# Nanobody design against an Inovirus Gp2 family protein

Target, an Inovirus Gp2 family protein from Holothuria leucospilota: MASELGARQVRMVYLITYRKADCNVCNSREDFASKILSAFRSSGIKVMHWACSRENHQDGGHHYHMSVKLDQGRRWLRVKQTLEAEHSMKVNFSSTHVN

Starting nanobody, numbered sequentially along the chain: QVQLVESGGGLVQAGGSLRLSCAVSGRTIKGFSMGWFRQAPGKEREFVAGIIVVIDETYVADSAKGRFTISRDNAKNSVYLQMDSLKPEDTALYYCAAAPLAGSFDPDDEGSYDYWGQGTQVTVSS

The two are predicted to dock like this:
């Protein structure tokens, strides 16, 4: 199971999750992916691979998930702060054993 | 519905230049990662260059680094491949491809791309 990372940890692969997504902030997988990629770019981090998905809940909520593989090991906190500051989008960064 | 049309191919001498264009209809290119692939006779299709359009981030295969540049023009809903210092081994059918941001993306993997053009021939004479 993925867990929240410490602020100083460095990884090449992250799982990024936006639970109970605010539809005024994010309304599609494309919108989610675009915002995530832009936040990495503005932090000077090149994303090499990604996979994006959405999970719908019975209570009407949407959860977005995106796995990313970076060009090298990078810290994640500045990317999260950028998403919060520029889009009001509070996401979790975690790491699982992927590939 | 989504269509990709390549143009700009032709016959050119070694050392010359060509600019390939890929015009996209049906959807804005901002929703795609775009790629150029090529296939020489008897060979498998290979990645040449790619771009994440919304953030203008580019990827170029080692065989083309320093010689080829990928770019986009959002107003014309098009991407371009500027090919300089062409060599006979660049002779191939060049394809434009598009991968929606909503899916998965690996620039080198043909399976990442949902939409493909018909190709434009580039022939480099020695």

All structures and binding outcomes here are computed predictions, with no affinity measurements behind them.

## 1. Binder Ile55

With threonine in place of Ile55 in CDR2, predicted affinity falls sharply from that of the starting nanobody, our parent sequence. The isoleucine packs against target Leu37, Ser38 and Arg41, and makes a backbone hydrogen bond to Arg41. Threonine is shorter and more polar, so it probably covers this helical patch poorly. The design has no reliable pose to confirm that.

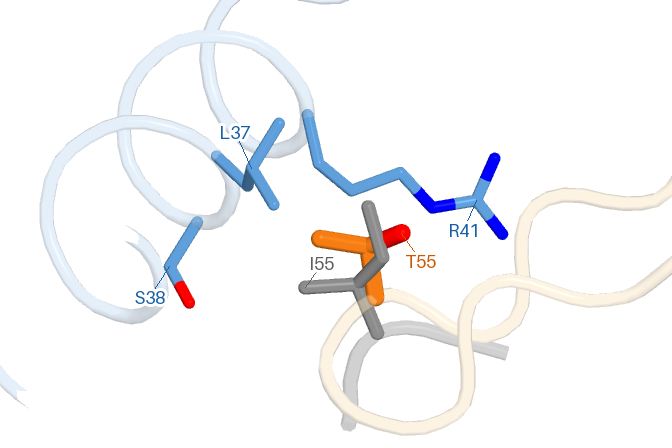
Threonine in place of Ile55, overlaid on the parent pose by target Leu37, Ser38 and Arg41, with the old side chain gray, the new one orange and target residues blue. These views use one predicted model apiece and draw its polar contacts as dashes; the discussion ignores those that don't recur across predictions.

## 2. Binder Gly31 and Ile55

Tyrosine in place of Gly31 and valine in place of Ile55 are predicted to impair binding. Gly31, in CDR1, only grazes target Glu30. Valine keeps position 55 hydrophobic but has one carbon fewer to offer the helix. Lost packing or added CDR1 bulk could be responsible, and the pose is too uncertain to tell.

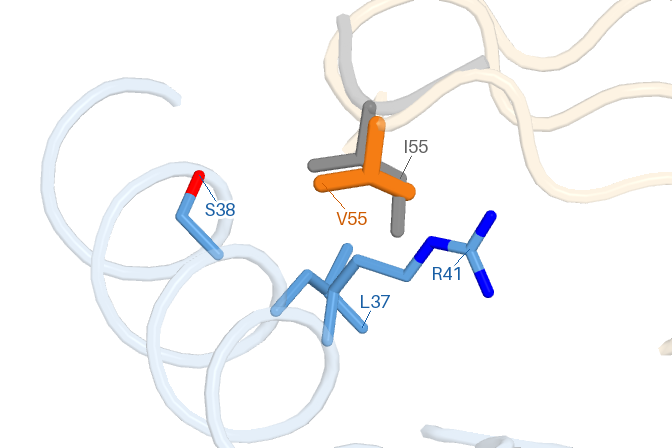
Valine in place of Ile55, near target Leu37, Ser38 and Arg41.

## 3. Binder Leu101 and Phe105

Given phenylalanine in place of Leu101 and aspartate in place of Phe105, the design comes out far behind in the prediction. Both original CDR3 residues pack against target Trp50 and form backbone hydrogen bonds with it, while Leu101 also meets target Ser34. No dependable pose emerges. Putting a charge beside the indole ring looks costly, though the larger residue at 101 may also interfere.

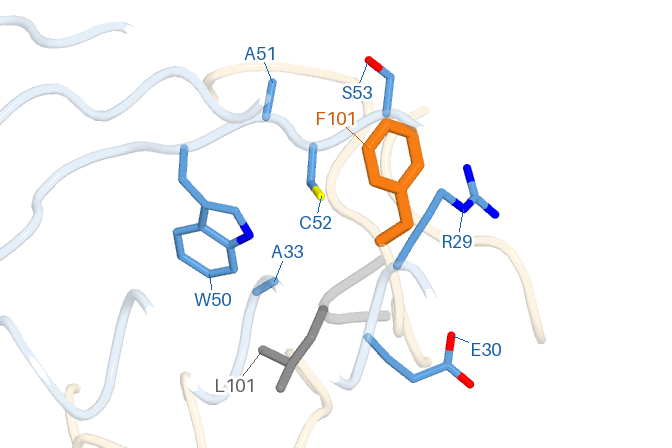
Phenylalanine in place of Leu101, with target Glu30, Ala33 and Trp50.

## 4. Binder Ile55 and Glu57

Predicted binding is much weaker with glutamate in place of Ile55 and aspartate in place of Glu57. In the parent, Glu57 forms a salt bridge with target Arg41 and rests against target Lys46. Extra acid might seem suited to these basic residues, but it sacrifices the hydrophobic side chain over target Leu37, and aspartate has less reach. Without a credible pose, this remains an inference.

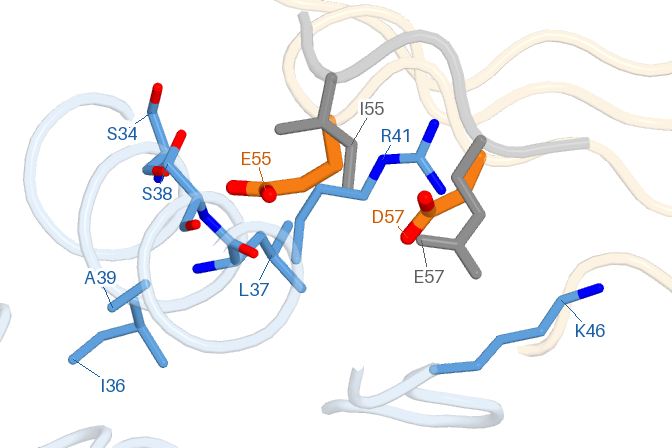
Glutamate in place of Ile55 and aspartate in place of Glu57, overlaid on the parent pose by target Leu37, Arg41 and Lys46.

## 5. Binder Ser33

Aspartate in place of Ser33 makes predicted affinity decrease steeply. The CDR1 serine only brushes target Trp50, and the design cannot be placed with confidence. So light a contact explains little, although a carboxylate could be hard to accommodate at the edge of an aromatic patch.

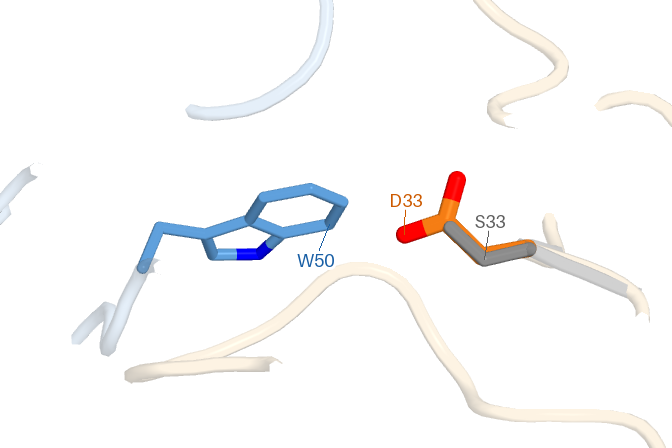
Aspartate in place of Ser33, overlaid on the parent pose by target Trp50.

## 6. Binder Gly31 and Phe105

This design has leucine in place of Gly31 and tyrosine in place of Phe105, and predicted affinity falls. Tyrosine retains the ring that lies against target Trp50 but adds a hydroxyl, which may be unwelcome there. Leucine, meanwhile, adds bulk near target Glu30. The pose is unresolved, and either replacement could be the cause.

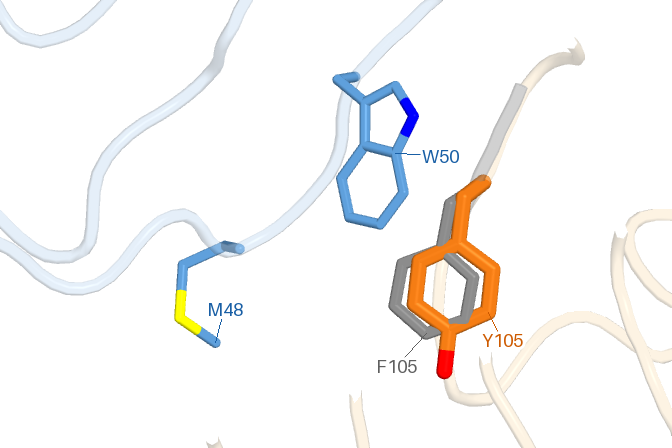
Tyrosine in place of Phe105, beside target Met48 and Trp50.

## 7. Binder Leu101 and Ser104

Tyrosine in place of Leu101, together with phenylalanine in place of Ser104, is predicted to impair binding severely. Ser104 sits against target Ala51, between binder Gly103 and Phe105, whose backbones pair with target Cys52 and Trp50. Large rings could push this segment off the target strand, though no trustworthy pose is available to show it.

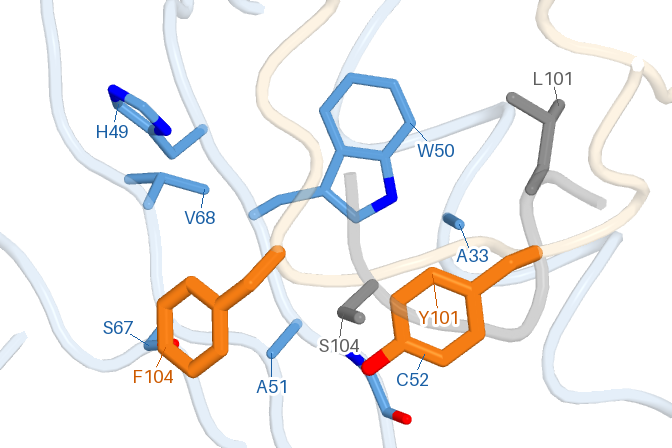
Tyrosine in place of Leu101 and phenylalanine in place of Ser104, overlaid on the parent pose by target Trp50, Ala51 and Cys52.

## 8. Binder Ile52 and Ser104

With leucine in place of Ile52 and glycine in place of Ser104, predicted affinity drops a long way. Ile52, in CDR2, packs against target Trp50, and leucine branches at a different carbon. Glycine removes the side chain facing target Ala51 and may loosen CDR3. Either could matter, and the design finds no convincing pose.

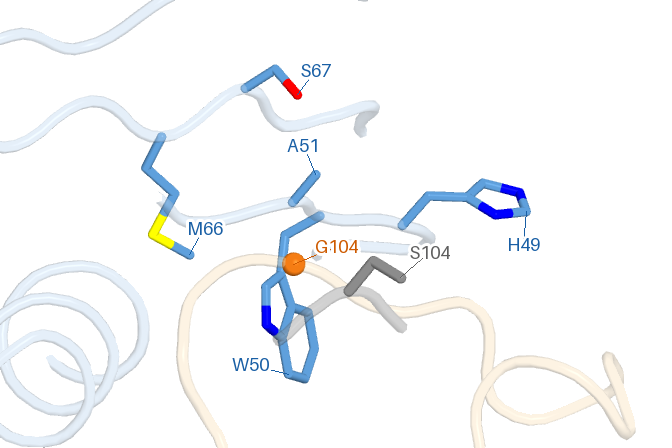
Glycine in place of Ser104, overlaid on the parent pose by target His49, Trp50 and Ala51.

## 9. Binder Tyr59

Isoleucine in place of Tyr59 leaves the design far behind in the prediction. This CDR2 tyrosine lies against target Lys46 and Met48 and hydrogen-bonds to the backbone of target Val47. The new pose is uncertain, but isoleucine has neither a flat ring nor a hydroxyl, which suggests that hydrophobicity alone is insufficient.

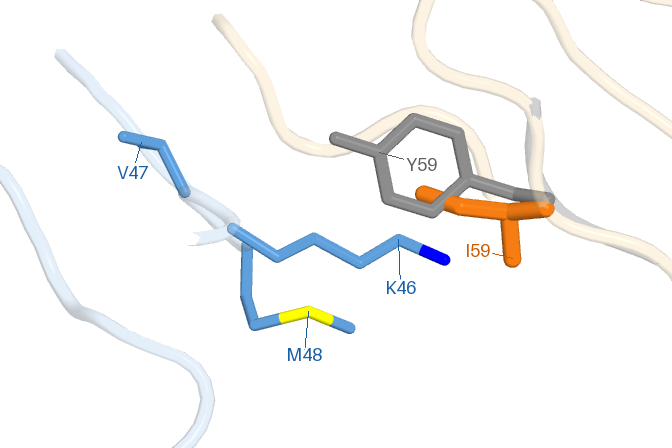
Isoleucine in place of Tyr59, overlaid on the parent pose by target Lys46, Val47 and Met48.

## 10. Binder Arg27 and Ala102

Asparagine in place of Arg27 and serine in place of Ala102 leave predicted affinity essentially unchanged. The salt bridge from Arg27 to target Glu30 disappears, and asparagine finds no lasting partner. Serine behaves like alanine, packing against target Arg29 and Glu30 and keeping the backbone hydrogen bond to Arg29. The starting nanobody remains the parent sequence.

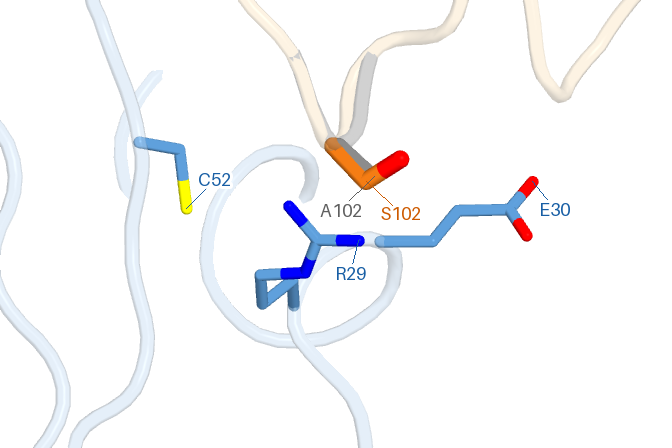
Serine in place of Ala102, with target Arg29, Glu30 and Cys52.

## 11. Binder Ala102

With only serine in place of Ala102, predicted affinity rises, and this becomes the parent sequence. The backbone hydrogen bond and packing with target Arg29 persist, while packing against target Glu30 drops away. These contacts do not explain the gain, though a small polar group plausibly suits such charged surroundings. Comparison with design 10 suggests that losing binder Arg27 cancels the benefit.

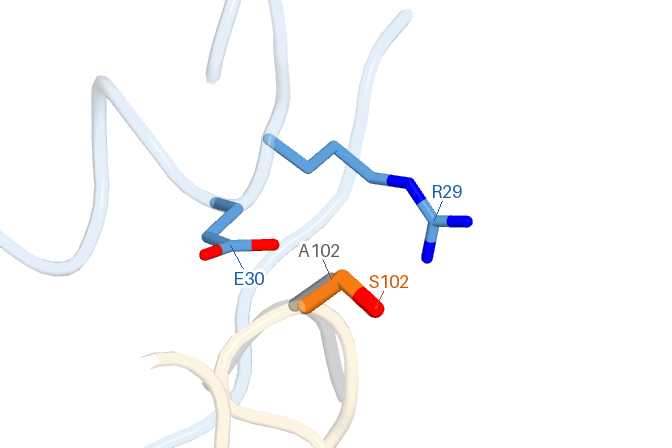
Serine in place of Ala102, beside target Arg29 and Glu30.

## 12. Binder Ile52 and Glu57

Valine in place of Ile52 and glutamine in place of Glu57 bring the design out ahead in the prediction, and both carry forward. In the current parent, Ile52 only skims target Leu37 and Trp50, and valine keeps just the light Leu37 contact. Glutamine gives up glutamate's salt bridges with target Arg41 and Lys46, but still packs against Lys46 and gains a hydrogen bond to the target Val47 backbone. That bond may compensate for the lost charge, although neither replacement is tested alone.

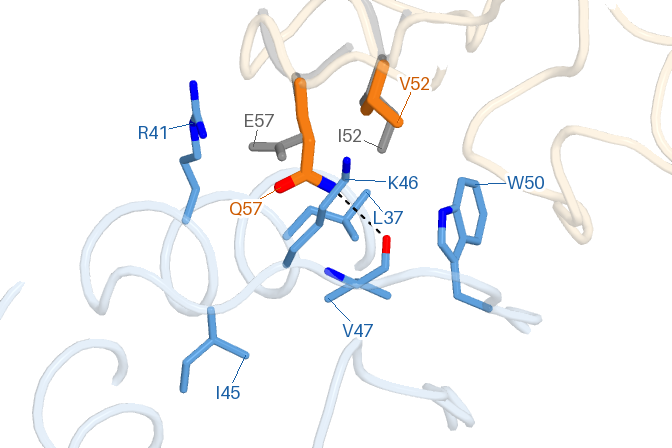
Glutamine in place of Glu57 and valine in place of Ile52, with target Leu37, Arg41, Lys46, Val47 and Trp50.

## 13. Binder Lys30 and Asp106

Arginine in place of Lys30 and glycine in place of Asp106 are predicted to improve binding, so both join the parent sequence. The lysine has no persistent target contact, whereas arginine just reaches target Glu30. Glycine loses aspartate's hydrogen bond and packing with target His49, leaving only glancing contact with target Met48 and His49. The contacts offer no clear explanation, but a more flexible CDR3 or a less negative binder might help.

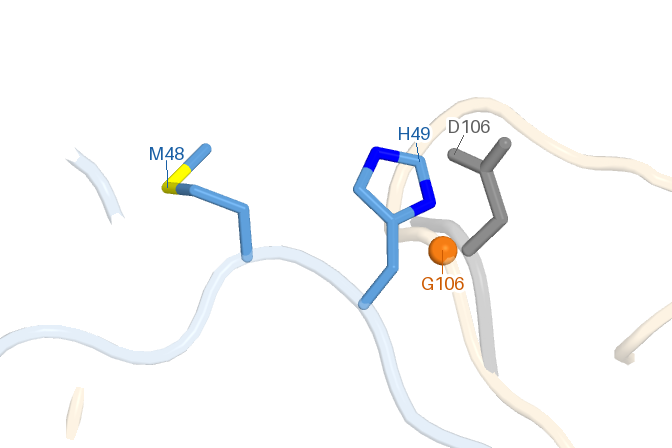
Glycine in place of Asp106, near target Met48 and His49.

## 14. Binder Phe32 and Val54

Predicted affinity decreases greatly with tyrosine in place of Phe32 and phenylalanine in place of Val54. Phe32 makes no stable target contact, and Val54 sits lightly against target Ser34. A ring at 54 might crowd the target helix, but the design has no reliable pose, and an effect on CDR1 shape is also possible.

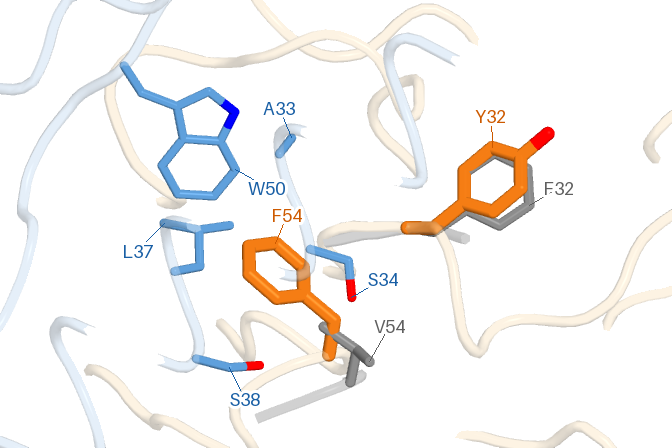
Phenylalanine in place of Val54 and tyrosine in place of Phe32, overlaid on the parent pose by target Ala33, Ser34 and Leu37.

## 15. Binder Ile29 and Gly31

With valine in place of Ile29 and lysine in place of Gly31, predicted binding is weaker. Neither residue at 29 engages the target consistently. Lysine turns glycine's faint contact with target Glu30 into packing and a salt bridge, so the new contacts do not account for the loss. CDR1 may need glycine's backbone freedom, or isoleucine's internal packing.

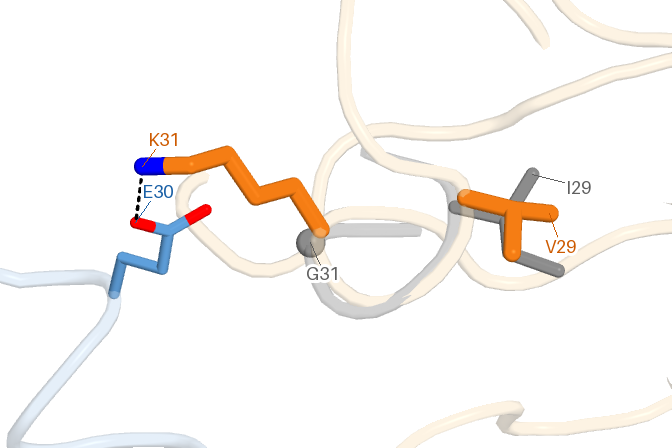
Lysine in place of Gly31 and valine in place of Ile29, with target Glu30.

## 16. Binder Tyr59

Lysine in place of Tyr59 is predicted to impair binding heavily. Tyrosine's fit against target Lys46, Val47 and Met48 gives way to an uncertain pose. Repulsion from target Lys46 may contribute, but neutral isoleucine also fares badly, so the missing phenol ring is the likelier common cause.

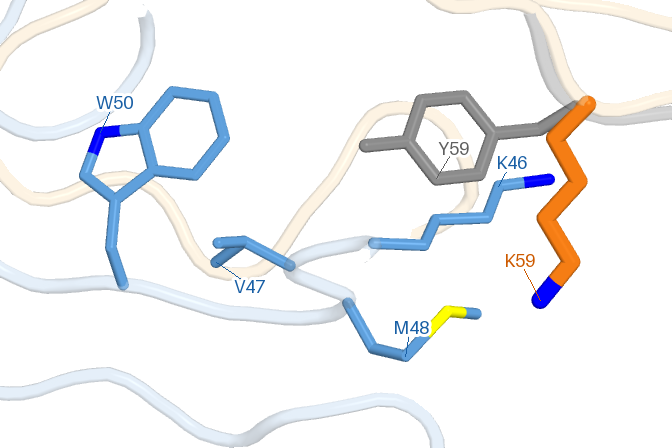
Lysine in place of Tyr59, overlaid on the parent pose by target Lys46, Val47 and Met48.

## 17. Binder Gly106 and Pro107

For phenylalanine in place of Gly106 and valine in place of Pro107, predicted affinity falls steeply. Both parent residues brush target Met48, and the glycine also skims target His49. Adding bulk while removing proline's constraint could reshape CDR3 next to its strand pairing, although no well-defined pose supports this.

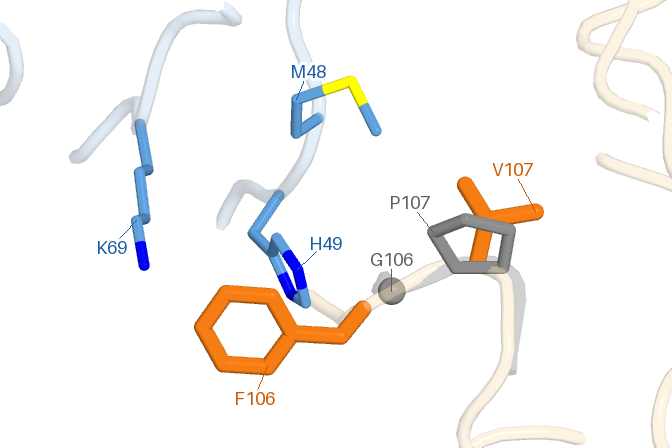
Phenylalanine in place of Gly106 and valine in place of Pro107, overlaid on the parent pose by target Met48, His49 and Lys69.

## 18. Binder Thr28 and Val54

Serine in place of Thr28 and phenylalanine in place of Val54 make predicted binding much weaker. Thr28 has no regular target contact, and the pose is again unreliable. Sharing Phe54 with design 14 points toward crowding near target Ser34, though that replacement is never isolated.

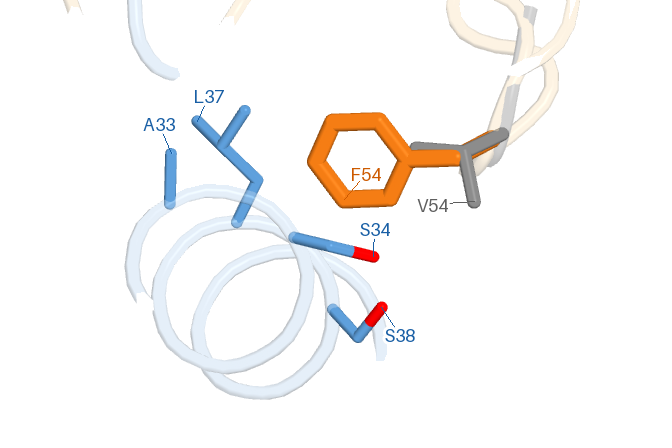
Phenylalanine in place of Val54, overlaid on the parent pose by target Ala33, Ser34, Leu37 and Ser38.

## What this target wants from a binder

Design 13 is the best overall, carrying Arg30, Val52, Gln57, Ser102 and Gly106. Its predicted binding is much stronger than the starting nanobody's, with moderate confidence in the modelled interface.

Final sequence: QVQLVESGGGLVQAGGSLRLSCAVSGRTIRGFSMGWFRQAPGKEREFVAGIVVVIDQTYVADSAKGRFTISRDNAKNSVYLQMDSLKPEDTALYYCAAAPLSGSFGPDDEGSYDYWGQGTQVTVSS

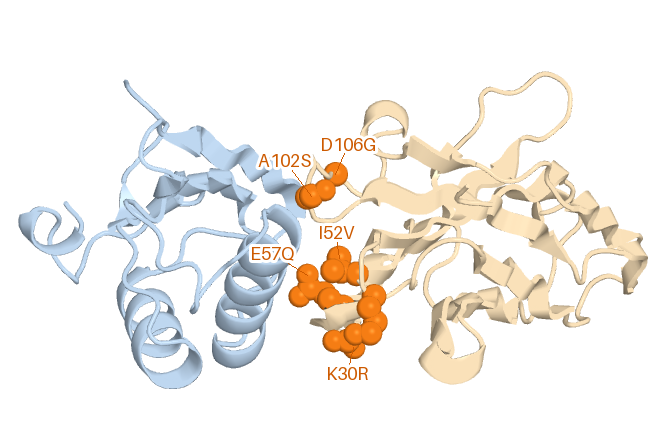
The final complex, with the target pale blue, the binder pale orange and side chains that differ from the start as orange spheres.

The predictions favor hydrophobic cover for target Trp50, supplied in the final model by binder Val52, Leu101 and Phe105. Binder Gly103 and Phe105 pair with the target strand through their backbones, and serine suits binder positions 102 and 104, facing target Arg29 and Ala51 respectively.

In CDR2, they favor Ile55 against the target helix and Tyr59 against target Lys46 and Met48. Between them, binder Asp56 and Thr58 make backbone hydrogen bonds to target Arg41 and Lys46, while position 57 can be neutral. Binder Arg27 also appears worth keeping.

They disfavor threonine at binder position 55, aspartate at 33, and isoleucine or lysine at 59. On the weaker evidence of paired replacements, they also argue against replacing binder Gly31 or Phe105, or putting aromatic rings at 54, 101, 104 or 106. An added salt bridge is no guarantee of higher predicted affinity.